The target is a Uma2 family endonuclease from Streptomyces, possibly a single domain of the full protein. Its binding site combines a helix bearing charged and nonpolar side chains, an exposed strand edge, and loops rich in methionine and proline.

Target sequence: MTSVTEEYDRLRKAAEALPPMPPLTYPEISRGELHMMMSPSGRHEWTARLIRRQLDEQMPEGLVAETGGDVEDRRLGILRRPDVLVTAPEAFDTDGPLTARDIIMAIEVVSPSNPGNDYDEKVHEYPAMGITHYVIVDPREGKVTHYWSPVGTEVEEASYENVTRHRFGAVVQLGDWTLDTSELPRYGTGAGG

The starting design is a 63-residue minibinder that meets this site mainly through its first strand and a helix.

Starting sequence: MKDKDDKRKRRIRVSFPDDDDGRSRWMVVEVDDDEDDLAEALEEAAKKFLKEYEEEKRRRRRR

Predicted complex (target, then binder):
Amino acid sequence: MTSVTEEYDRLRKAAEALPPMPPLTYPEISRGELHMMMSPSGRHEWTARLIRRQLDEQMPEGLVAETGGDVEDRRLGILRRPDVLVTAPEAFDTDGPLTARDIIMAIEVVSPSNPGNDYDEKVHEYPAMGITHYVIVDPREGKVTHYWSPVGTEVEEASYENVTRHRFGAVVQLGDWTLDTSELPRYGTGAGG
Amino acid sequence: MKDKDDKRKRRIRVSFPDDDDGRSRWMVVEVDDDEDDLAEALEEAAKKFLKEYEEEKRRRRRR
């Protein structure tokens, strides 16, 4: 029988051997499955950069907010690439992905082409990985969902004890930090403002 | 012990983005228990997806 870690390592090695195949980009891994991703749109990347900028300006010495980055938990067989991360700069001192236990906050910006079950799966994965805050920013619906207080160490039982939901237009509290959602773009609403 | 214990096959589910509604398109990749075979099989699945993806985009533009 192959362990979760052995199967993960095989999938990751195979994925690393793939040639560039645009518009497909970095894969994610969970549940012994490989998830191919599309290159994000400019609008998506811009939204992530605005979020990163706001958070990074508030970080105390020893923390940063950065866009992009593979996050790995080999014990759970998970490889994910959140759009924005809050962690210590030292977490980036690696040739491979970041270690999930070093991540304080993971932020996902909902893509029009990928809003589905993926974000729901992360509600159980990220707490098992020890990620303190999980934030879903949805510019199409104008919503922010913030999960925190992780419990459990296995995906089947892990969850966040707290959830708060906000609409765009306000300054929202995300742990020790704030996100001014009035500065974030909206998708598909036009300038009806 | 079954007759096929000497030749193990692994079935790997691979998801690809579907275009408009955030649904995933799944393929099953079946390989012998060899890392080289897995990478080659994954590449073939990705190429098949991309071929179908590009054809679908052409049809939408001509519409």
């Amino acid at each position: 029988m192959t362990s979760v870690t052995e199967e993960y390592d095989r999938l990751r090695k195979a994925a690393e051997a793939l040639p560039p195949m645009p518009p497909l980009t970095y894969p994610e891994i969970s549940r012994g499955e490989l998830h191919m991703m599309m290159s994000p749109s400019g609008r998506h990347e811009w939204t992530a950069r605005l979020i990163r900028r706001q958070l990074d300006e508030q970080m105390p010495e020893g923390l940063v907010a950065e866009t992009g980055g593979d996050v790995e938990d080999r014990r759970l067989g998970i490889l994910r690439r959140p759009d924005v991360l809050v962690t210590a700069p030292e977490a980036f001192d690696t040739d491979g992905p970041l270690t999930a236990r070093d991540i304080i906050m993971a932020i996902e910006v909902v893509s029009p082409s990928n809003p589905g079950n993926d974000y729901d799966e992360k509600v159980h994965e990220y707490p098992a990985m020890g990620i303190t805050h999980y934030v879903i920013v949805d510019p199409r619906e104008g919503k922010v969902t913030h999960y925190w207080s992780p419990v459990g160490t296995e995906v089947e039982e892990a969850s966040y004890e707290n959830v708060t939901r906000h609409r765009f237009g306000a300054v929202v509290q995300l742990g020790d930090w704030t996100l001014d959602t009035s500065e974030l773009p909206r998708y598909g609403t036009g300038a009806g403002g | 012990m079954k007759d096929k214990d000497d030749k193990r096959k692994r079935r790997i589910r691979v998801s690809f983005p579907d275009d408009d509604d955030g649904r995933s398109r799944w393929m099953v990749v079946e390989v012998d228990d060899d890392e080289d075979d897995l990478a080659e099989a994954l590449e073939e699945a990705a190429k098949k997806f991309l071929k179908e993806y590009e054809e679908e985009k052409r049809r939408r533009r001509r519409r």

All structures and binding outcomes here are predicted computationally, not measured. Every change is made in the binder, and each mutant is built from and compared with the running best, initially the starting design.

Problem: The first mutant changes proline 17 to leucine, glutamate 43 to serine and phenylalanine 49 to isoleucine. Pro17 rests on target Met36, Met37 and Met38, Glu43 on target Pro19, and Phe49 on target Leu24 and Met38. How does it rank?

Solution: It ranks far lower. The binder shifts, Leu17 and Ser43 only graze the target, and Ile49 finds no lasting partner. Lost nonpolar packing is a likely cause, though no single change can be blamed.

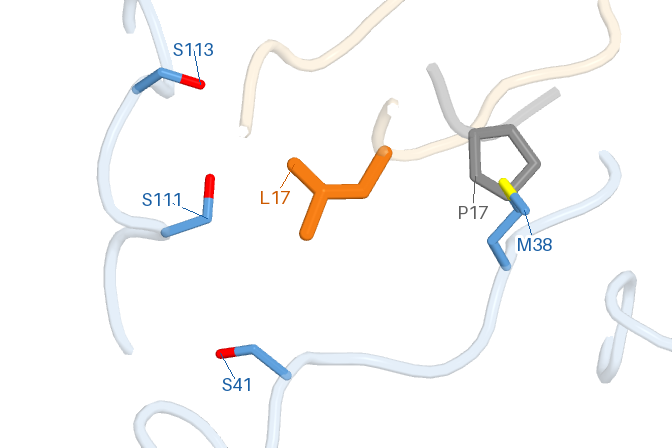
Proline 17 to leucine, with the old side chain gray, the new one orange, and target Met38, Ser41, Ser111 and Ser113 blue. Each close-up shows one of several predicted models, with close polar atoms joined by dashes; some don't hold up in repeat predictions, and the text doesn't count them.

Problem: Binder Ser15, in the first strand, pairs its backbone with target Leu34 and Met36 and hydrogen-bonds to target His35. What follows from changing serine 15 to threonine?

Solution: The mutant ranks higher and becomes the running best. Thr15 keeps the same hydrogen bonds, while binder Trp26 loses its packing on target Glu33 and His35. The contacts do not clearly explain the gain; perhaps threonine's branched side chain, which suits strands, steadies the pairing.

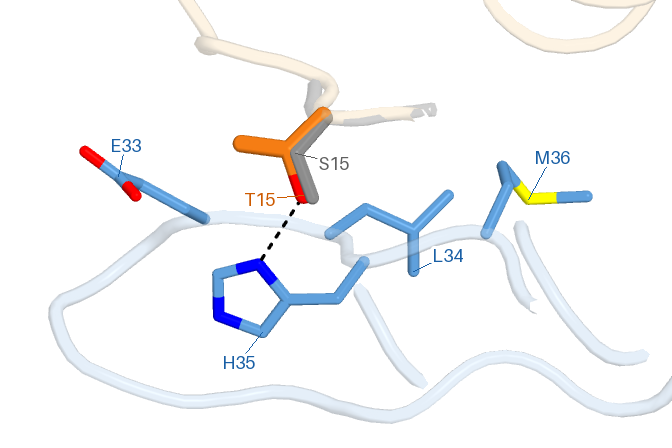
Serine 15 to threonine, beside target Glu33, Leu34, His35 and Met36.

Problem: Binder Asp20 sits in a loop without a lasting target contact. Does changing aspartate 20 to glutamate matter?

Solution: The ranking hardly moves, and Asp20 stays. Glu20 has no regular partner either, so a longer side chain of the same charge seems to add nothing.

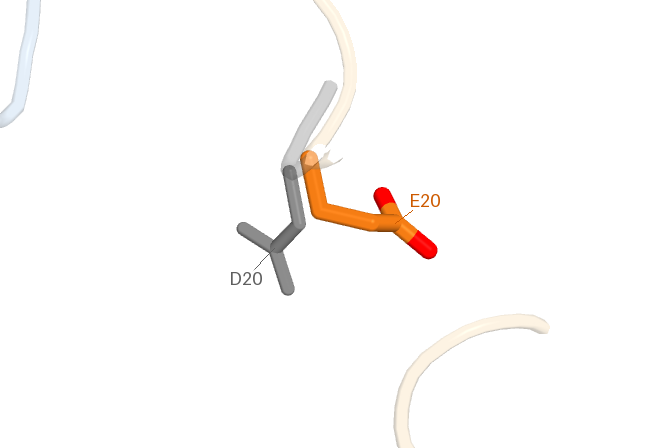
Aspartate 20 to glutamate, with no target residue near enough to draw.

Problem: In the first strand, binder Arg13 lies against target Glu33 and makes backbone hydrogen bonds with target Leu34. What happens on changing arginine 13 to glutamate?

Solution: This mutant ranks far lower. Glu13 preserves the packing and backbone pairing but puts a negative charge beside target Glu33. Repulsion between the carboxylates is the likely penalty.

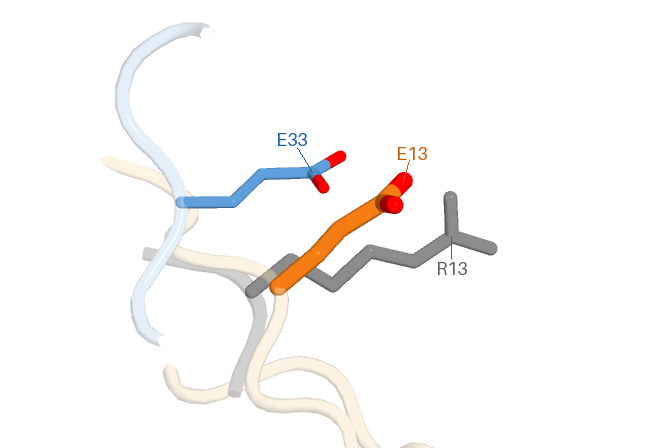
Arginine 13 to glutamate, next to target Glu33.

Problem: Binder Glu35, in the helix, forms a salt bridge with target Lys13. How does changing glutamate 35 to aspartate compare?

Solution: It ranks about level and is not kept. Asp35 instead touches target Arg10 and forms a salt bridge with it, apparently trading one charge pair for another of similar worth.

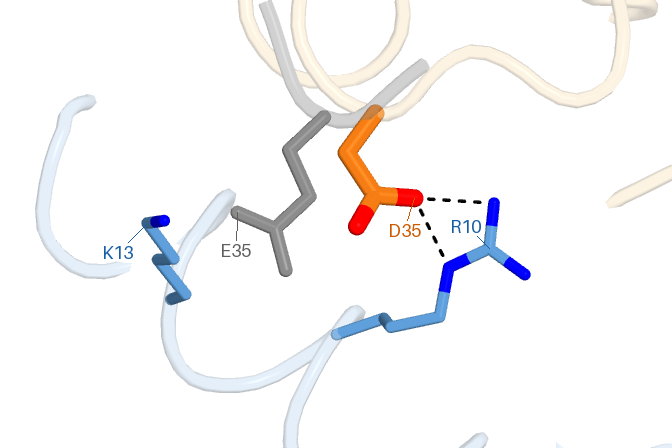
Glutamate 35 to aspartate, with target Arg10 and Lys13.

Problem: A mutant changes threonine 15 to isoleucine, glutamate 43 to lysine and phenylalanine 49 to leucine. Thr15 hydrogen-bonds to target Leu34, His35 and Met36, Glu43 touches target Pro19, and Phe49 covers target Leu24 and Met38. Where does it place?

Solution: It ranks far below the running best. Ile15 moves to target Met37 and Pro115, Lys43 still touches target Pro19, and Leu49 holds no consistent contact. Binder Arg11 now pairs with target Leu34, suggesting that the changes together let the strand slip along its partner.

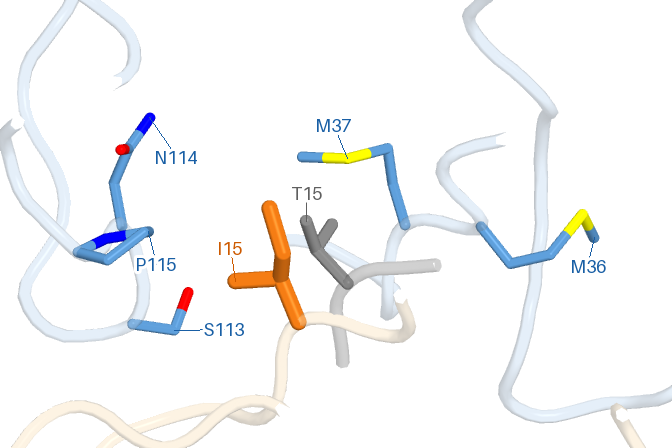
Threonine 15 to isoleucine, near target Met36, Met37 and Pro115.

Problem: Binder Ile12 touches target Leu11, Glu43 touches target Pro19, and Leu50 nestles among target Met21, Pro23 and Leu24. What comes of changing isoleucine 12 to leucine, glutamate 43 to arginine and leucine 50 to tryptophan?

Solution: The combination ranks far lower, and the binder cannot be placed reliably, leaving no new contacts to interpret. Tryptophan may be too bulky for that target loop, but the other changes could also contribute.

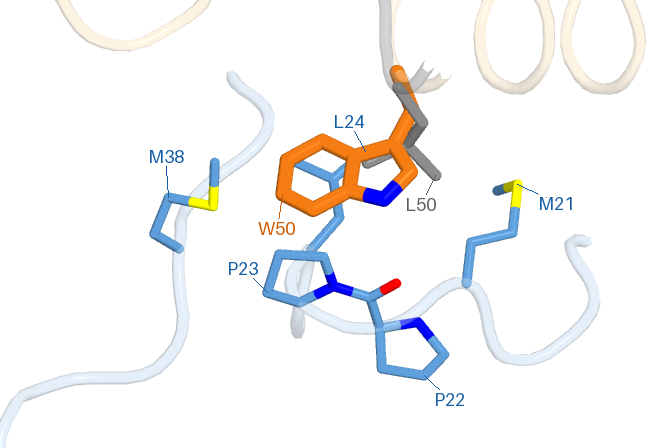
Leucine 50 to tryptophan, laid onto the earlier pose beside target Met21, Pro23, Leu24 and Met38.

Problem: From the helix, binder Leu38 presses against target Ala14. What is the effect of changing leucine 38 to lysine?

Solution: The mutant ranks lower. Lys38 makes no persistent contact, and neighboring binder Ala39 also loses target Ala14. A charged, flexible side chain probably suits this small nonpolar surface poorly.

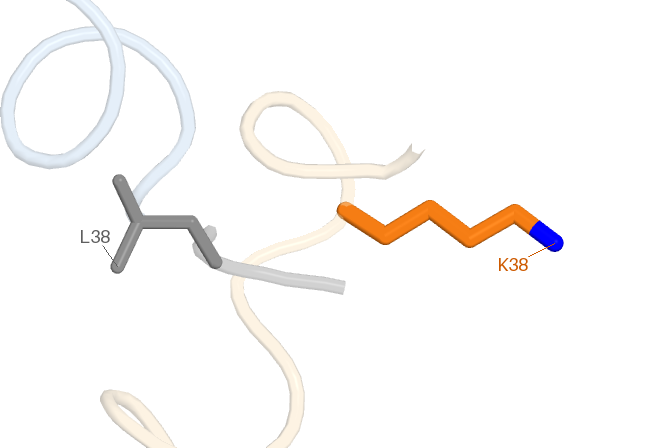
Leucine 38 to lysine, with no target residue within drawing distance.

Problem: Binder Arg10, in the first strand, forms a salt bridge with target Glu7 and lies against the like-charged target Arg10. How does changing arginine 10 to asparagine fare?

Solution: It ranks much lower. Asn10 touches target Leu11 in a shifted pose, and binder Thr15 loses its hydrogen bond to target His35. Arginine's reach and charge may help position this end of the strand, despite the positive charge nearby.

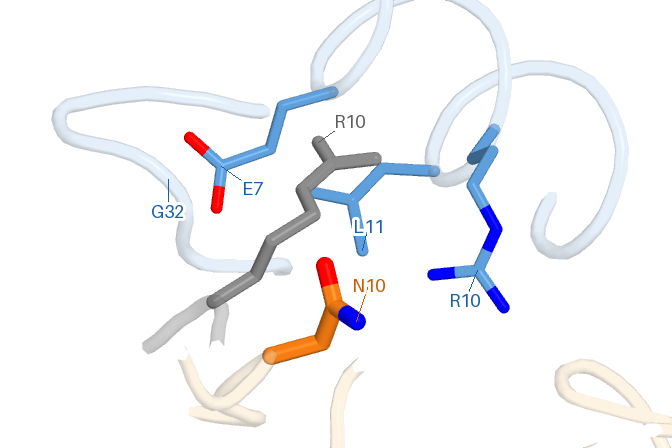
Arginine 10 to asparagine, with target Glu7, Arg10, Leu11 and Gly32.

Problem: A mutant changes valine 31 to tyrosine, glutamate 35 to isoleucine and leucine 42 to isoleucine. Val31, in the second strand, has no regular target partner, Glu35 forms a salt bridge with target Lys13, and Leu42 touches target Ala14 and Leu34. How does it rank?

Solution: It ranks higher, and all three changes join Thr15 in the running best. Tyr31 lies against target Arg10, Ile35 against target Arg10 and Lys13, and Ile42 against target Leu18 and Leu34. Arginine and lysine have long hydrocarbon stems, so broader packing may outweigh the lost salt bridge. The credit belongs to the set as a whole.

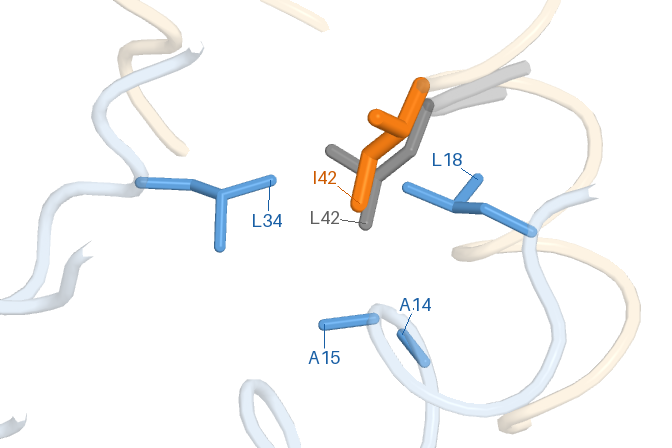
Leucine 42 to isoleucine, among target Ala14, Ala15, Leu18 and Leu34.

Problem: Binder Val14 lightly brushes target Leu34 and Met36, Asp20 has no lasting contact, and Leu38 now touches target Arg10 and Ala14. What results from changing valine 14 to phenylalanine, aspartate 20 to glutamate and leucine 38 to isoleucine?

Solution: The mutant ranks far lower. Phe14 reaches target Leu24 and Met36, Glu20 remains unengaged, and Ile38 retains only target Ala14. Target Leu34 gains binder Arg11 as a backbone partner and loses binder Thr15. The large ring may push the strand out of register, although its effect is not isolated.

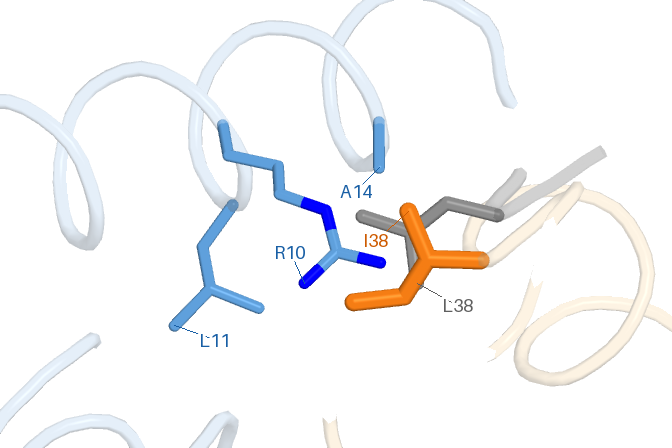
Leucine 38 to isoleucine, beside target Arg10, Leu11 and Ala14.

Problem: Valine 14 to phenylalanine and leucine 38 to isoleucine now accompany aspartate 33 to methionine. Val14 skims target Leu34 and Met36, Leu38 meets target Arg10 and Ala14, and loop residue Asp33 forms a salt bridge with target Arg10. Where does this mutant place?

Solution: It too ranks far lower. Met33 spreads over target Glu7, Arg10 and Leu11, with a backbone hydrogen bond to that arginine. Phe14 and Ile38 repeat their contacts from the previous mutant, and the pose again shifts. This points toward the shared pair of changes without separating them.

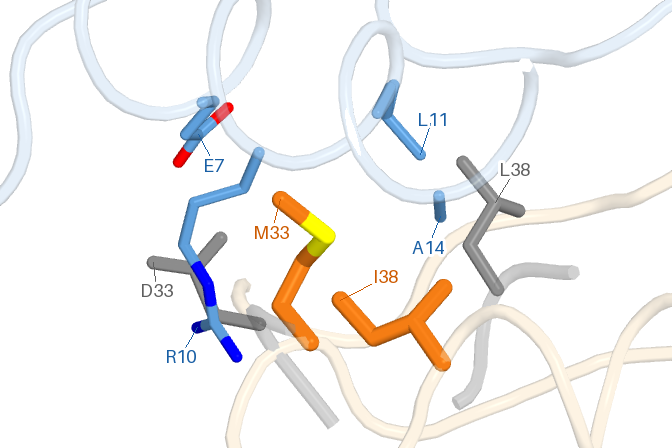
Aspartate 33 to methionine and leucine 38 to isoleucine, with target Glu7, Arg10, Leu11 and Ala14.

Problem: Binder Arg10 lies against target Arg10, while binder Arg13 and Asp33 form salt bridges with target Glu33 and Arg10, respectively. What happens on changing arginine 10 to serine, arginine 13 to glutamate and aspartate 33 to glutamine?

Solution: The result ranks lower. Ser10 and Gln33 lack stable contacts, and Glu13 keeps its backbone pairing but faces the negative target Glu33. Lost salt bridges and added repulsion plausibly explain the drop. The contacts do not show why it is milder than with Glu13 alone in the earlier running best.

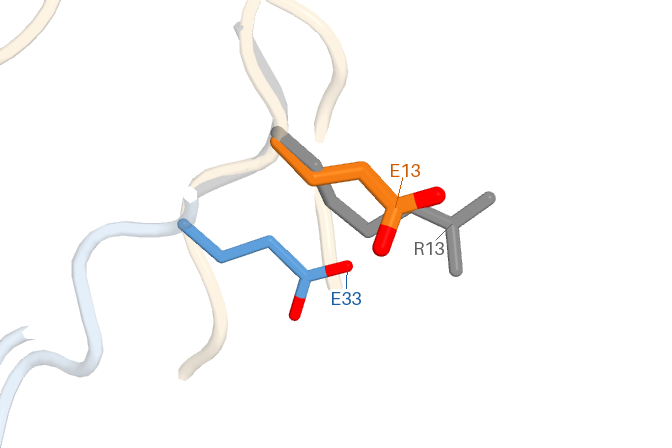
Arginine 13 to glutamate, opposite target Glu33.

Problem: Binder Pro17, in the loop after the first strand, now rests on target Leu24 and Met38. How does changing proline 17 to alanine compare?

Solution: Alanine ranks far lower. It gains backbone hydrogen bonds with target Met36 and Met38 and touches target Met37, but binder Thr15 loses its bond to target His35, and binder Leu50 leaves target Met21. Proline's packing and rigidity seem to be worth more than extra backbone pairing.

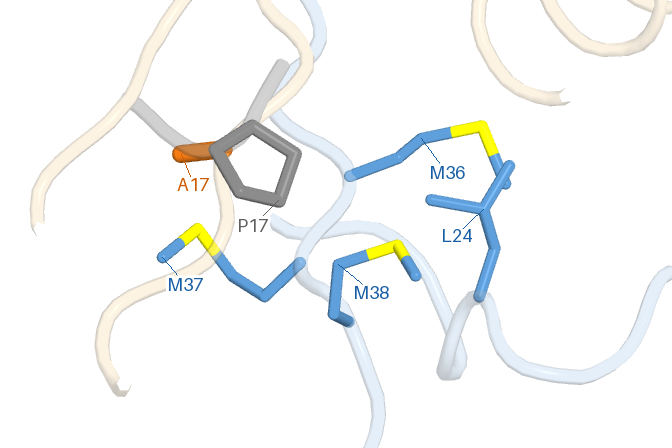
Proline 17 to alanine, near target Leu24, Met36, Met37 and Met38.

Problem: Binder Ala46, in the helix, touches target Met21. What does changing alanine 46 to glutamate do?

Solution: The mutant ranks much lower, with no dependable placement on the target. A longer, charged side chain probably cannot fit against this nonpolar loop without crowding it or shedding bound water at a cost.

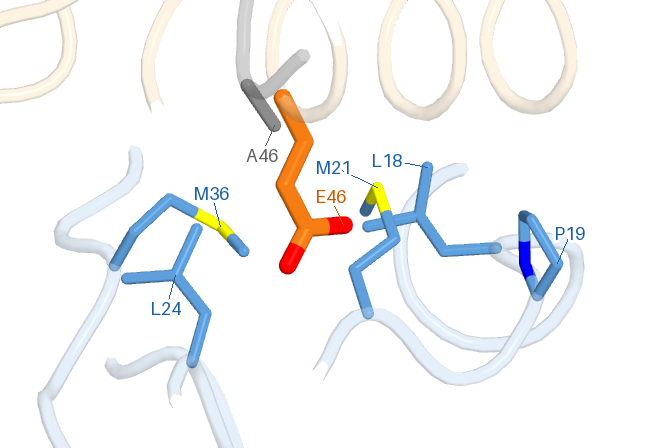
Alanine 46 to glutamate, laid onto the earlier pose among target Leu18, Pro19, Met21, Leu24 and Met36.

Problem: In the first strand, binder Phe16 sets its ring against target Leu24 and Met36. What follows from changing phenylalanine 16 to valine?

Solution: It ranks far lower. The binder moves, Val16 only grazes target Met38, Pro112 and Ser113, and binder Thr15 loses its pairing with target Leu34. Valine is probably too short to anchor the strand as the ring does.

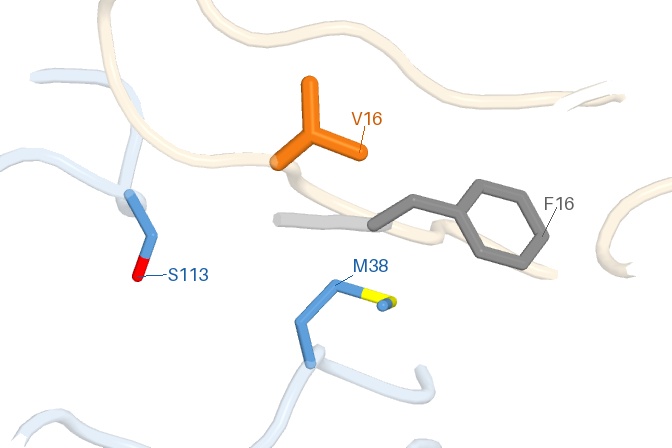
Phenylalanine 16 to valine, with target Met38 and Ser113.

Problem: Binder Asp20 still has no regular target partner. How does changing aspartate 20 to glutamate fare by itself in the present running best?

Solution: The two designs rank about equally, and Asp20 remains. Glu20 again makes no sustained contact, as expected for a position outside the interface.

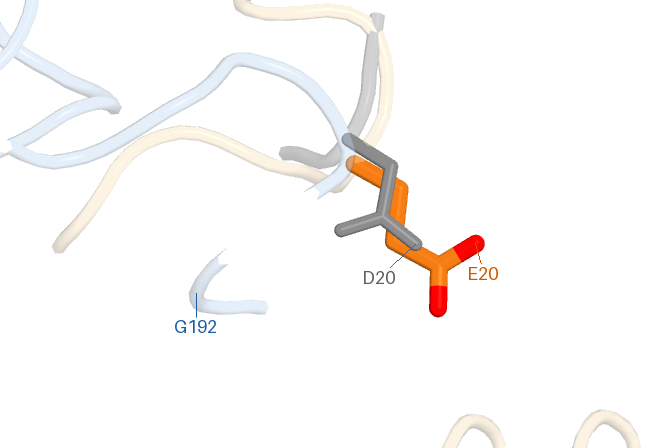
Aspartate 20 to glutamate, with target Gly192.

Problem: The methyl group of binder Ala46 lies against target Met21. What is the effect of changing alanine 46 to glycine?

Solution: The rank is essentially unchanged, so Ala46 stays. Gly46 just brushes target Met21 and Leu24. Taken with the glutamate result, this suggests that being small and uncharged matters more here than the methyl contact itself.

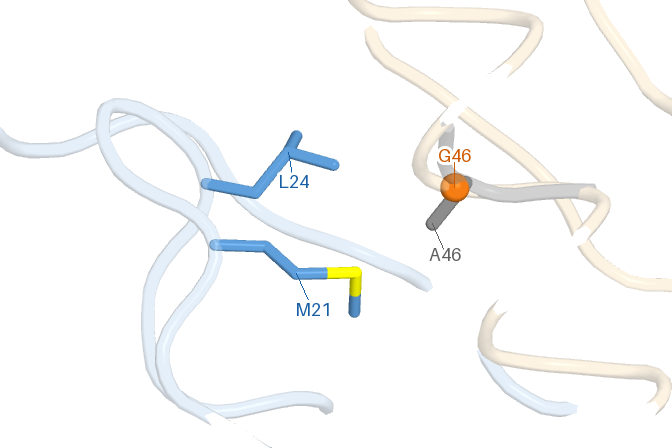
Alanine 46 to glycine, beside target Met21 and Leu24.

The overall best design carries serine 15 to threonine, valine 31 to tyrosine, glutamate 35 to isoleucine and leucine 42 to isoleucine. It ranks higher than the start, and its interface is predicted with confidence.

Final sequence: MKDKDDKRKRRIRVTFPDDDDGRSRWMVVEYDDDIDDLAEAIEEAAKKFLKEYEEEKRRRRRR

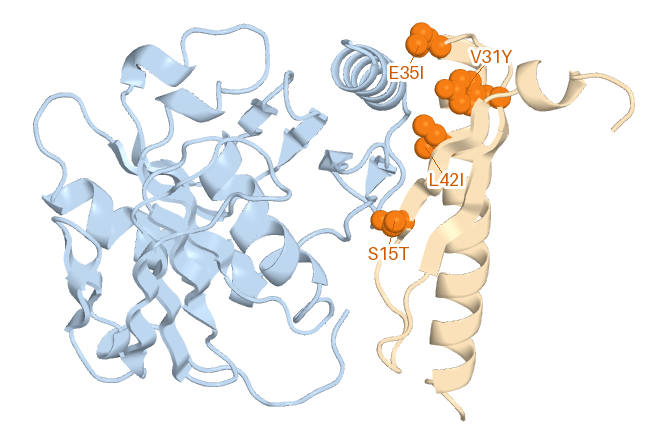
The final complex, with the target pale blue, the binder pale orange, and side chains that differ from the start as orange spheres.

The predictions favor a binder whose first strand pairs with target Leu34 and Met36 through positions 13 and 15. They prefer arginine at 13 opposite target Glu33, threonine at 15 beside target His35, and Phe16 and Pro17 over the patch formed by target Leu24, Met36 and Met38. Binder Arg10 also appears worth keeping.

Along the binder's helix, they favor nonpolar packing: Leu38 on target Ala14, a small uncharged residue at 46 against target Met21, and probably Phe49 and Leu50 around target Leu24, though these two are changed only in combinations. Binder Tyr31, Ile35 and Ile42 are favored together, covering target Arg10, Lys13, Leu18 and Leu34.

The changes to avoid for predicted binding are glutamate at binder position 13 or 46, lysine at 38, smaller replacements for Arg10, Phe16 or Pro17, and phenylalanine at 14 combined with isoleucine at 38. In these models, new contacts do not make up for a strand that has slipped out of register.